User: What is the target, and where does the binder sit?

Expert: It is a Planctomycetia protein of the polyketide cyclase/dehydrase and lipid transport family. The site spans a helical stretch, a loop and a strand.

User: The target sequence is: MTLSRKIAAALDENTRAYTPPCVVSIHDGPDRINLEITSLDSVGVAFDVLEFVASDRKEWTPQALSDWGETLSKRLTYLMEPLKVLEIDGGGGIVQLRSETPTARGDVRSYYEIRLDRGGTCRVERYTIDPSQGRRRRTPCHLTREVVERLADDLAVGSR

The starting 74-residue minibinder is: MKGLRARAELSRRIDRAGDEIYQVEVRYYDDDGELQASITYRNPSLQYIEDVKRAYQAKGVKAEVDLGEARPVQ

Structure prediction before any mutation:
Amino acid sequence: MTLSRKIAAALDENTRAYTPPCVVSIHDGPDRINLEITSLDSVGVAFDVLEFVASDRKEWTPQALSDWGETLSKRLTYLMEPLKVLEIDGGGGIVQLRSETPTARGDVRSYYEIRLDRGGTCRVERYTIDPSQGRRRRTPCHLTREVVERLADDLAVGSR
Amino acid sequence: MKGLRARAELSRRIDRAGDEIYQVEVRYYDDDGELQASITYRNPSLQYIEDVKRAYQAKGVKAEVDLGEARPVQ
């Protein structure tokens, strides 16, 4: 069973008896994905965090991490905004992707933030900035079930 | 999770404030005993725990239930 098929099956378990919030964890060989679900219906998923871990790669050099980030920025074309790669650690220990242009509703702006670290962890979150509030806040990512499944497969492919 | 063996576990912890934290974790294994997936629900009522057990039985999943320490919700 592929990673995406395992996710689809797990989400099906959540639609009847098990109301969010919940955490879905999927294991596919050396790969793991955790999904902190806040709401779920037959069409879509809202989650605070999607975390992917690749544990079979023997070395995550700064260059390998940067290459992973560039691969993801090019593959993750179906998110609300295109991604660009940022590097937030001068030693190359963390690579961050962020929406190139935030989605705006009036003065409120929302964007993805994806963080890669040398432990082989990719963490997907969404943030919203409301100028009247001063600080950004984490808000759920809203994706269709199909997009979540594709996202998981692309993270796994990108980690190779 | 058709074709997988499911095990549901209830666990309980007391946090630093003295509040009880309940958790139901359902784990799915293949025929070789390898963990394939889990779903974790936090702080369910006892009725919710029974609903979880019933739902897995109704789906035709092979299920074993391992109940940790639990107290009824009054």

How do they meet?

Expert: All structures and binding effects here are computed, not measured, and could be mistaken. The binder's third strand pairs with the target's strand, with Gln36, Ser38 and Thr40 making backbone hydrogen bonds to target His27, Ser25 and Val23. Binder Ile39 and Tyr41 add side-chain packing.

User: Is a variant with arginine in place of the binder's Leu35, leucine in place of Ile39 and glutamate in place of Tyr48 stronger or weaker?

Expert: Weaker, by prediction. Arg35 still meets target His27, but position 39 trades target Ala10, Cys22 and Val24 for Asn14, and position 48 leaves target Tyr18. Lost hydrophobic packing is a likely cause. The starting design remains the parent, the best so far and the base for the next variant.

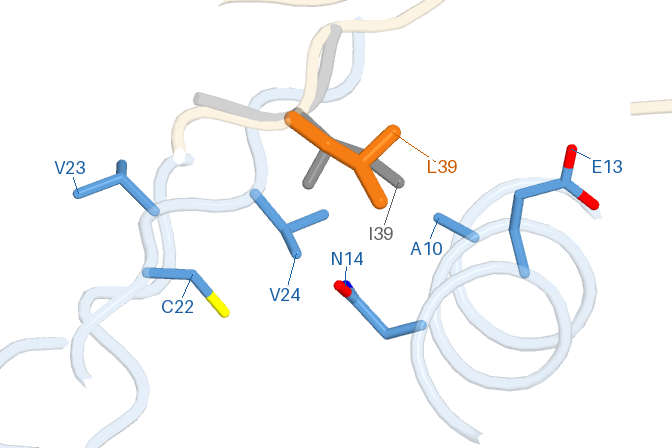
Leucine (orange) in place of Ile39 (gray), with target residues including Ala10, Cys22 and Val24 in blue. The close-ups each come from a single predicted structure, whose polar contacts are dashed; some don't hold up in repeat predictions, and the text doesn't count them.

User: Does affinity improve with asparagine in place of Ser38, proline in place of Thr40 and methionine in place of Tyr41?

Expert: No, predicted affinity drops sharply. No reliable bound structure emerges. Proline lacks an amide hydrogen and may break the pairing with target Val23, though its effect is not isolated.

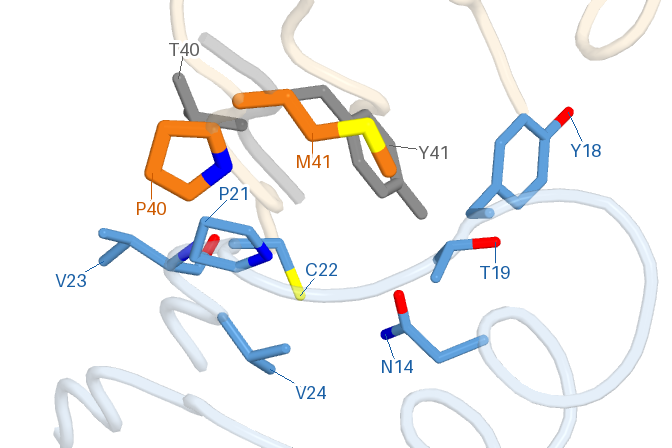
Methionine in place of Tyr41 and proline in place of Thr40, overlaid on the parent's pose near target Tyr18 and Val23.

User: Arginine in place of Ile39, asparagine in place of Asp51, isoleucine in place of Val52: gain, loss or wash?

Expert: A large predicted loss. The binder cannot be placed with confidence. Of the replaced residues, only Ile39 steadily touches the target, and its nonpolar surroundings probably suit a charge poorly.

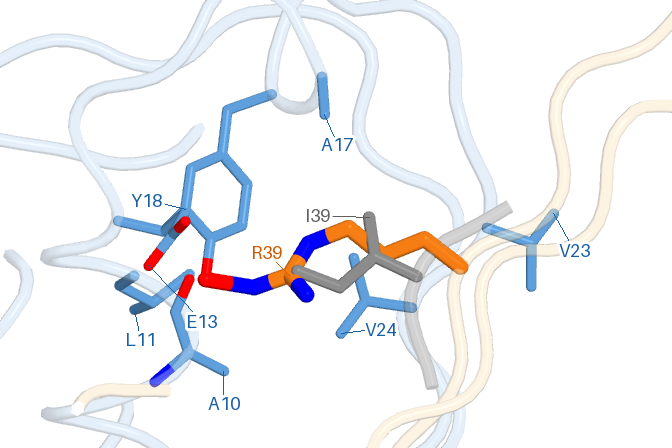
Arginine in place of Ile39, near target Ala10 and Val24.

User: Would leucine in place of both Glu20 and Val24, plus alanine in place of Tyr56, outcompete the parent?

Expert: Plausibly yes, by a wide predicted margin, so this becomes the parent. Tyr56 only grazes target Glu13, whereas Ala56 rests against target Tyr18. Binder Met1 loses its packing on Glu13, and neither leucine steadily contacts the target. A smaller side chain may let the binder's helix settle closer, or the leucines may help its fold.

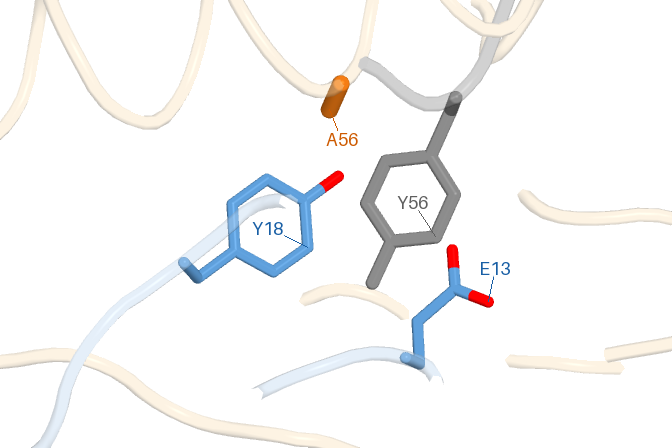
Alanine in place of Tyr56, with target Glu13 and Tyr18.

User: How does the binder fare with methionine in place of Gln36, phenylalanine in place of Ile39 and arginine in place of Ala55?

Expert: Far worse, as modelled. The hydrogen bond to target Lys6 goes, Phe39 reaches target Leu11 but leaves Cys22, and binder positions 52 and 55 come off target Tyr18. Despite new contacts with target Pro20, the added bulk seems to disturb the fit.

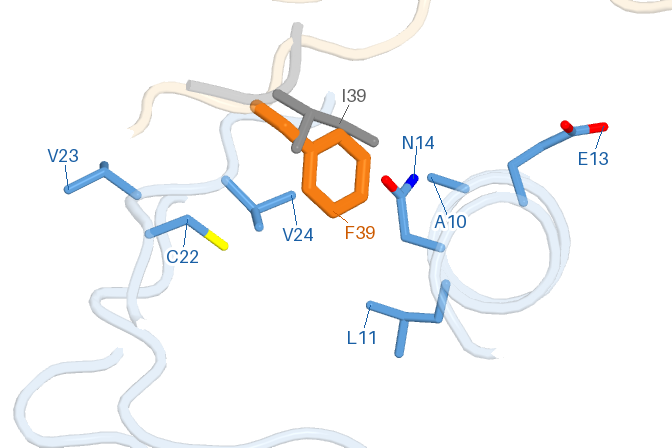
Phenylalanine in place of Ile39, near target Leu11, Cys22 and Val24.

User: Is binding stronger or weaker with threonine in place of Ala37 and methionine in place of Ser38?

Expert: It is predicted to be weaker. Thr37 gains packing against target Ile26, and Met38 against target Ser25 while keeping its backbone bond, so the contacts do not explain the decline.

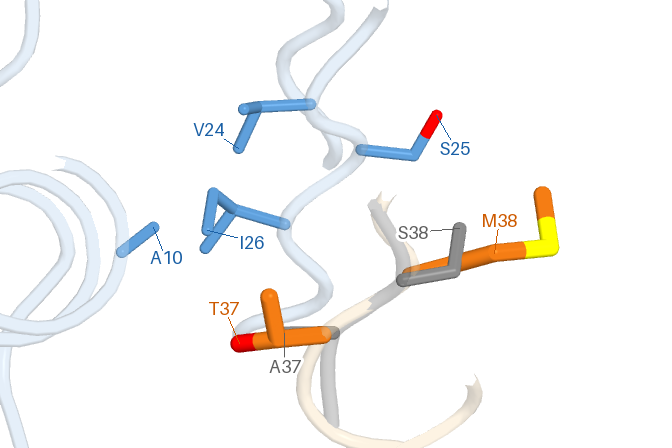
Methionine in place of Ser38 and threonine in place of Ala37, beside target Ser25 and Ile26.

User: Do isoleucine in place of Gln36 and glutamine in place of Lys59 improve affinity?

Expert: No, predicted affinity is about steady, and the parent stays. The hydrogen bond to target Lys6 gives way to packing, and the salt bridge to target Glu13 disappears, suggesting neither is essential. Backbone pairing with target His27 survives.

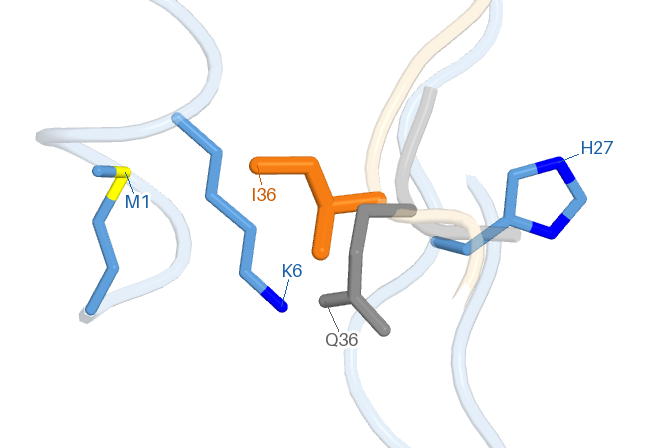
Isoleucine in place of Gln36, near target Lys6 and His27.

User: Phenylalanine in place of Tyr41 and proline in place of Lys62: gain, loss or wash?

Expert: A predicted gain, and both mutations carry forward. Without the hydroxyl, position 41 loses its hydrogen bond to target Asn14, but the ring stays against target Tyr18 and Cys22. Target Glu13 gains a hydrogen bond from binder Tyr28 while losing Ile39's packing and Lys59's salt bridge. Pro62 has no steady target contact and might stiffen its loop. Either mutation could be responsible.

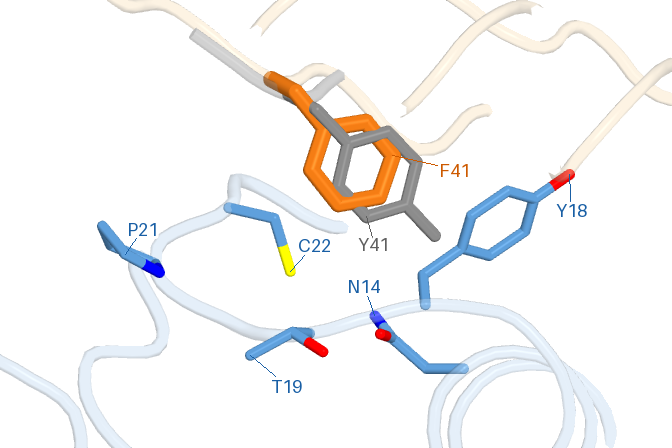
Phenylalanine in place of Tyr41, with target Asn14, Tyr18 and Cys22.

User: Would tyrosine in place of both Phe41 and Ala56, plus asparagine in place of Gly68, outcompete this parent?

Expert: Plausibly not; they look evenly matched in prediction, so the parent stays. Tyr41 regains its bond to target Asn14, position 56 moves from target Tyr18 to Ala17, and Asn68 makes no lasting contact. Restoring both tyrosines at little apparent cost cautions against crediting the earlier gains to Phe41 or Ala56 alone.

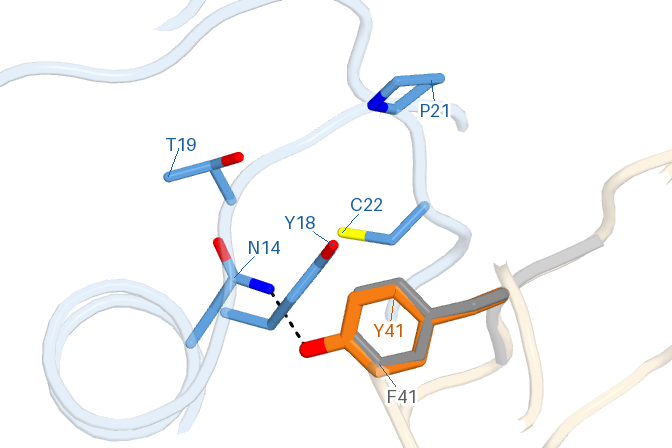
Tyrosine in place of Phe41, with target Asn14, Tyr18 and Cys22.

User: How does a variant fare with glycine in place of Tyr28, glutamate in place of Gln36 and arginine in place of Ile39?

Expert: It is expected to fare much worse. Glu36 forms a salt bridge with target Lys6, and Arg39 hydrogen-bonds to the target backbone at Ala10 and Tyr18, but Gly28 loses target Glu13. Burying a charge and putting flexible glycine in a strand may outweigh the new bonds.

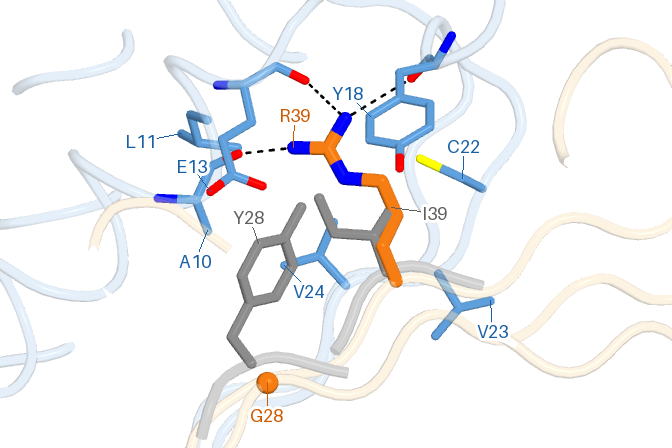
Arginine in place of Ile39 and glycine in place of Tyr28, near target Ala10, Glu13 and Tyr18.

User: Stronger or weaker with histidine in place of Tyr28, threonine in place of Ser38 and valine in place of Thr40?

Expert: Much weaker, by prediction. The backbone bonds persist, and His28 still hydrogen-bonds to target Glu13, losing only the packing there. That small change hardly explains such a drop.

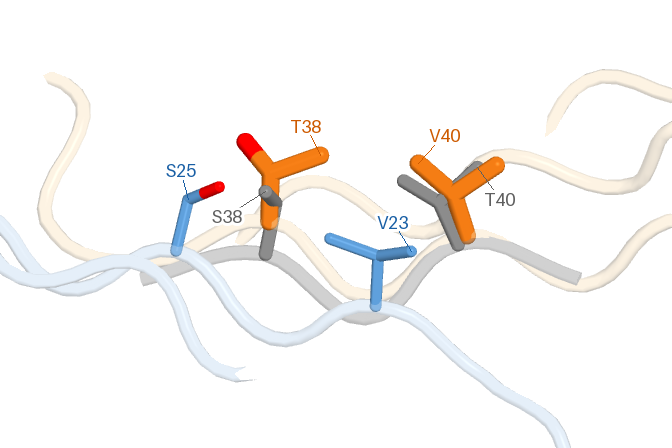
Threonine in place of Ser38 and valine in place of Thr40, with target Val23 and Ser25.

User: Does affinity improve with glutamate in place of Gln36, phenylalanine in place of Ser38 and isoleucine in place of Val52?

Expert: No, computed affinity falls steeply. In the parent these positions engage target Lys6, His27, Ser25 and Tyr18, but the variant's placement is too uncertain to show which interaction fails.

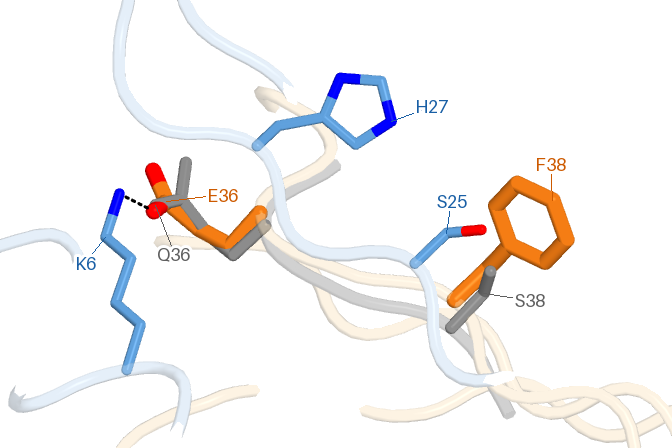
Glutamate in place of Gln36 and phenylalanine in place of Ser38, near target Lys6, Ser25 and His27.

User: Tyrosine in place of both Ser38 and Ala55, with methionine in place of Ala56: gain, loss or wash?

Expert: A heavy predicted loss. Tyr38 lies against target Ser25 and His27, while binder Leu35 loses His27. Both helix positions leave target Tyr18, with Tyr55 meeting target Arg16 and Ala17 instead. The larger pair may prevent the close approach that alanines allow.

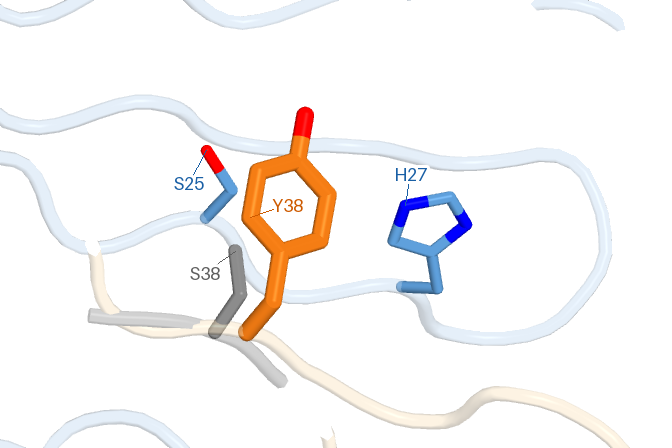
Tyrosine in place of Ser38, beside target Ser25 and His27.

User: Would leucine in place of Gln36, arginine in place of Phe41 and glutamate in place of Tyr48 outcompete the parent?

Expert: No, it is predicted to lose badly. Leu36 cannot hydrogen-bond to target Lys6. Arg41 keeps target Tyr18 and bonds to Thr19's backbone but abandons Cys22, and Glu48 has no steady contact. Binder Ala56 and Lys59 also lose their packing, suggesting the disturbance spreads along the helix.

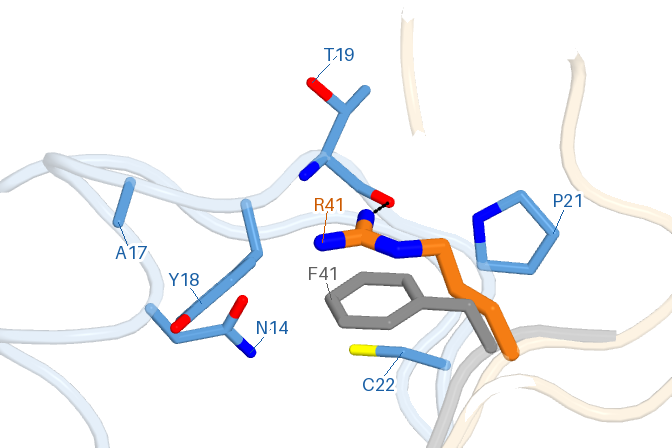
Arginine in place of Phe41, near target Tyr18, Thr19 and Cys22.

User: How do phenylalanine in place of Tyr29 and glutamate in place of Gln57 fare against the parent?

Expert: About equally in prediction, so neither is kept. That fits two positions with no steady target contact before or after.

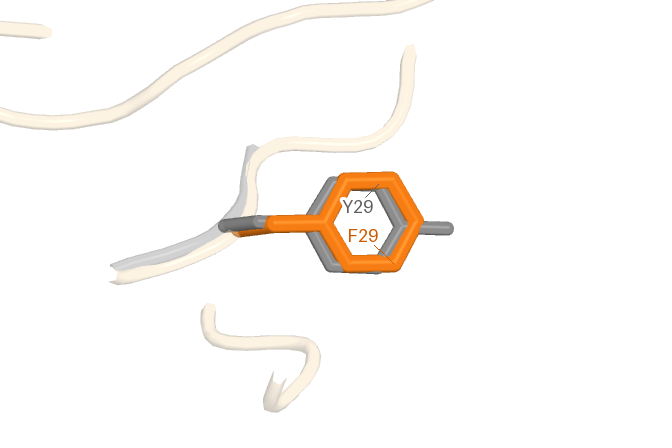
Phenylalanine in place of Tyr29, with no target residue close enough to draw.

User: Stronger or weaker with lysine in place of Val26, serine in place of Ala37 and leucine in place of Ile39?

Expert: Weaker, as modelled. Lys26 gains a hydrogen bond to target Tyr18 and Ser37 meets target Ile26, but Leu39 exchanges target Val24 for Tyr18. Both Leu39 variants lose that valine, hinting that isoleucine's branching fits better.

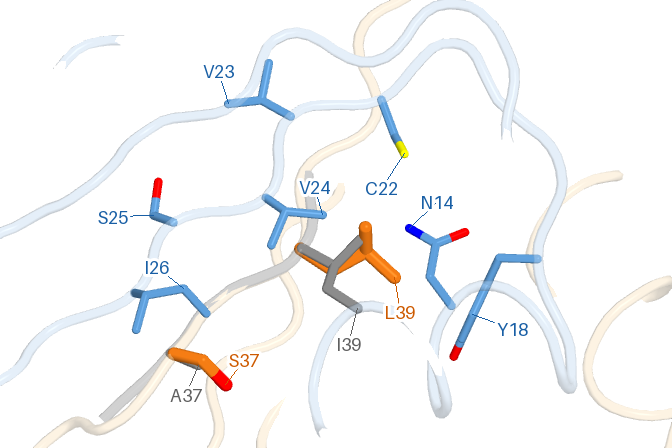
Leucine in place of Ile39 and serine in place of Ala37, near target Tyr18, Val24 and Ile26.

User: Do proline in place of Ala6 and glutamate in place of Gln57 improve affinity?

Expert: No, expected affinity is about level, and the parent stays. Neither position steadily touches the target in either design.

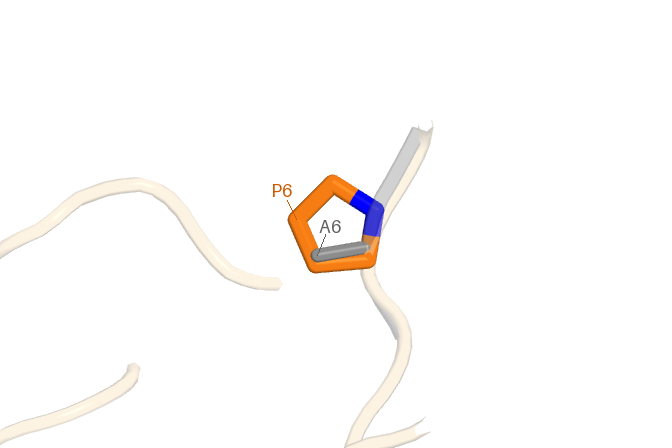
Proline in place of Ala6, with no target residue in range.

User: Asparagine in place of Asp19 and valine in place of Ile21: gain, loss or wash?

Expert: A large predicted loss. Neither position has steady target contact, yet binder Ala56 and Lys59 come off target Tyr18 and Ala17, while binder Tyr48 bonds to target Thr19's backbone. The mutations may shift the helix indirectly.

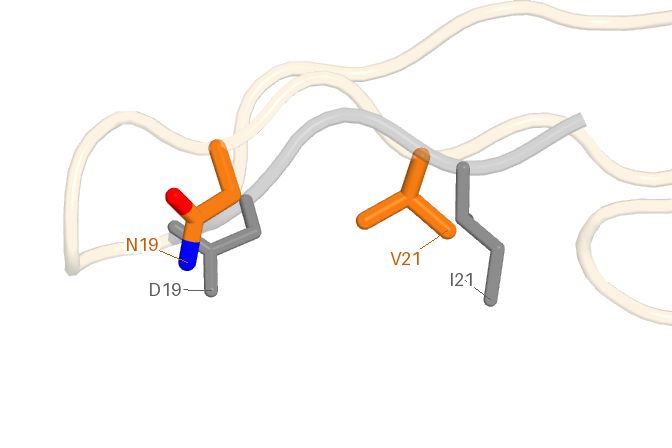
Asparagine in place of Asp19 and valine in place of Ile21, with no target residue nearby.

User: Which design is best overall?

Expert: The one carrying Leu20, Leu24, Phe41, Ala56 and Pro62, predicted to bind far better than the start, with a confidently modelled interface. Its sequence is: MKGLRARAELSRRIDRAGDLIYQLEVRYYDDDGELQASITFRNPSLQYIEDVKRAAQAKGVPAEVDLGEARPVQ

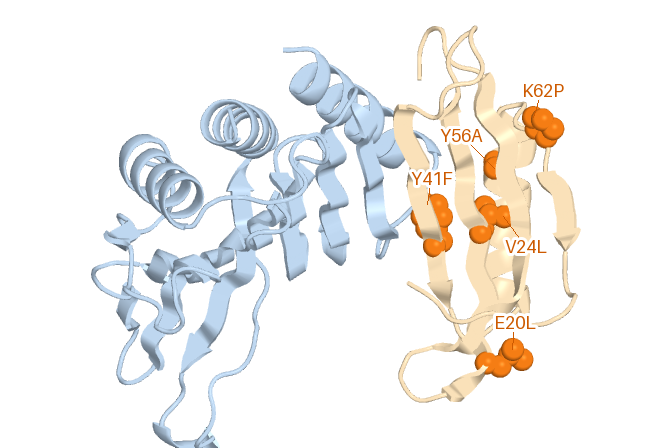
The final complex, with the target pale blue, the binder pale orange and side chains that differ from the start as orange spheres.

User: What does this target want from a binder?

Expert: The predictions favor a strand whose positions 36, 38 and 40 pair through their backbones with target His27, Ser25 and Val23. Position 36 accepts glutamine or isoleucine. Ser38 and Thr40 look worth keeping, since every variant replacing either does worse, though always alongside other mutations.

For packing, they favor isoleucine at 39 against target Cys22 and Val24, and phenylalanine or tyrosine at 41 against target Tyr18 and Cys22. Binder Val52, Ala55 and Ala56 gather around that same Tyr18, although 56 also tolerates tyrosine, and binder Tyr28 holds target Glu13.

They disfavor variants with arginine at 39 or 41, leucine or phenylalanine at 39, proline at 40, glutamate at 48 or bulk at 55. Extra contacts are no guarantee of better predicted binding, and even mild mutations away from the interface, as at 19 and 21 together, can be costly.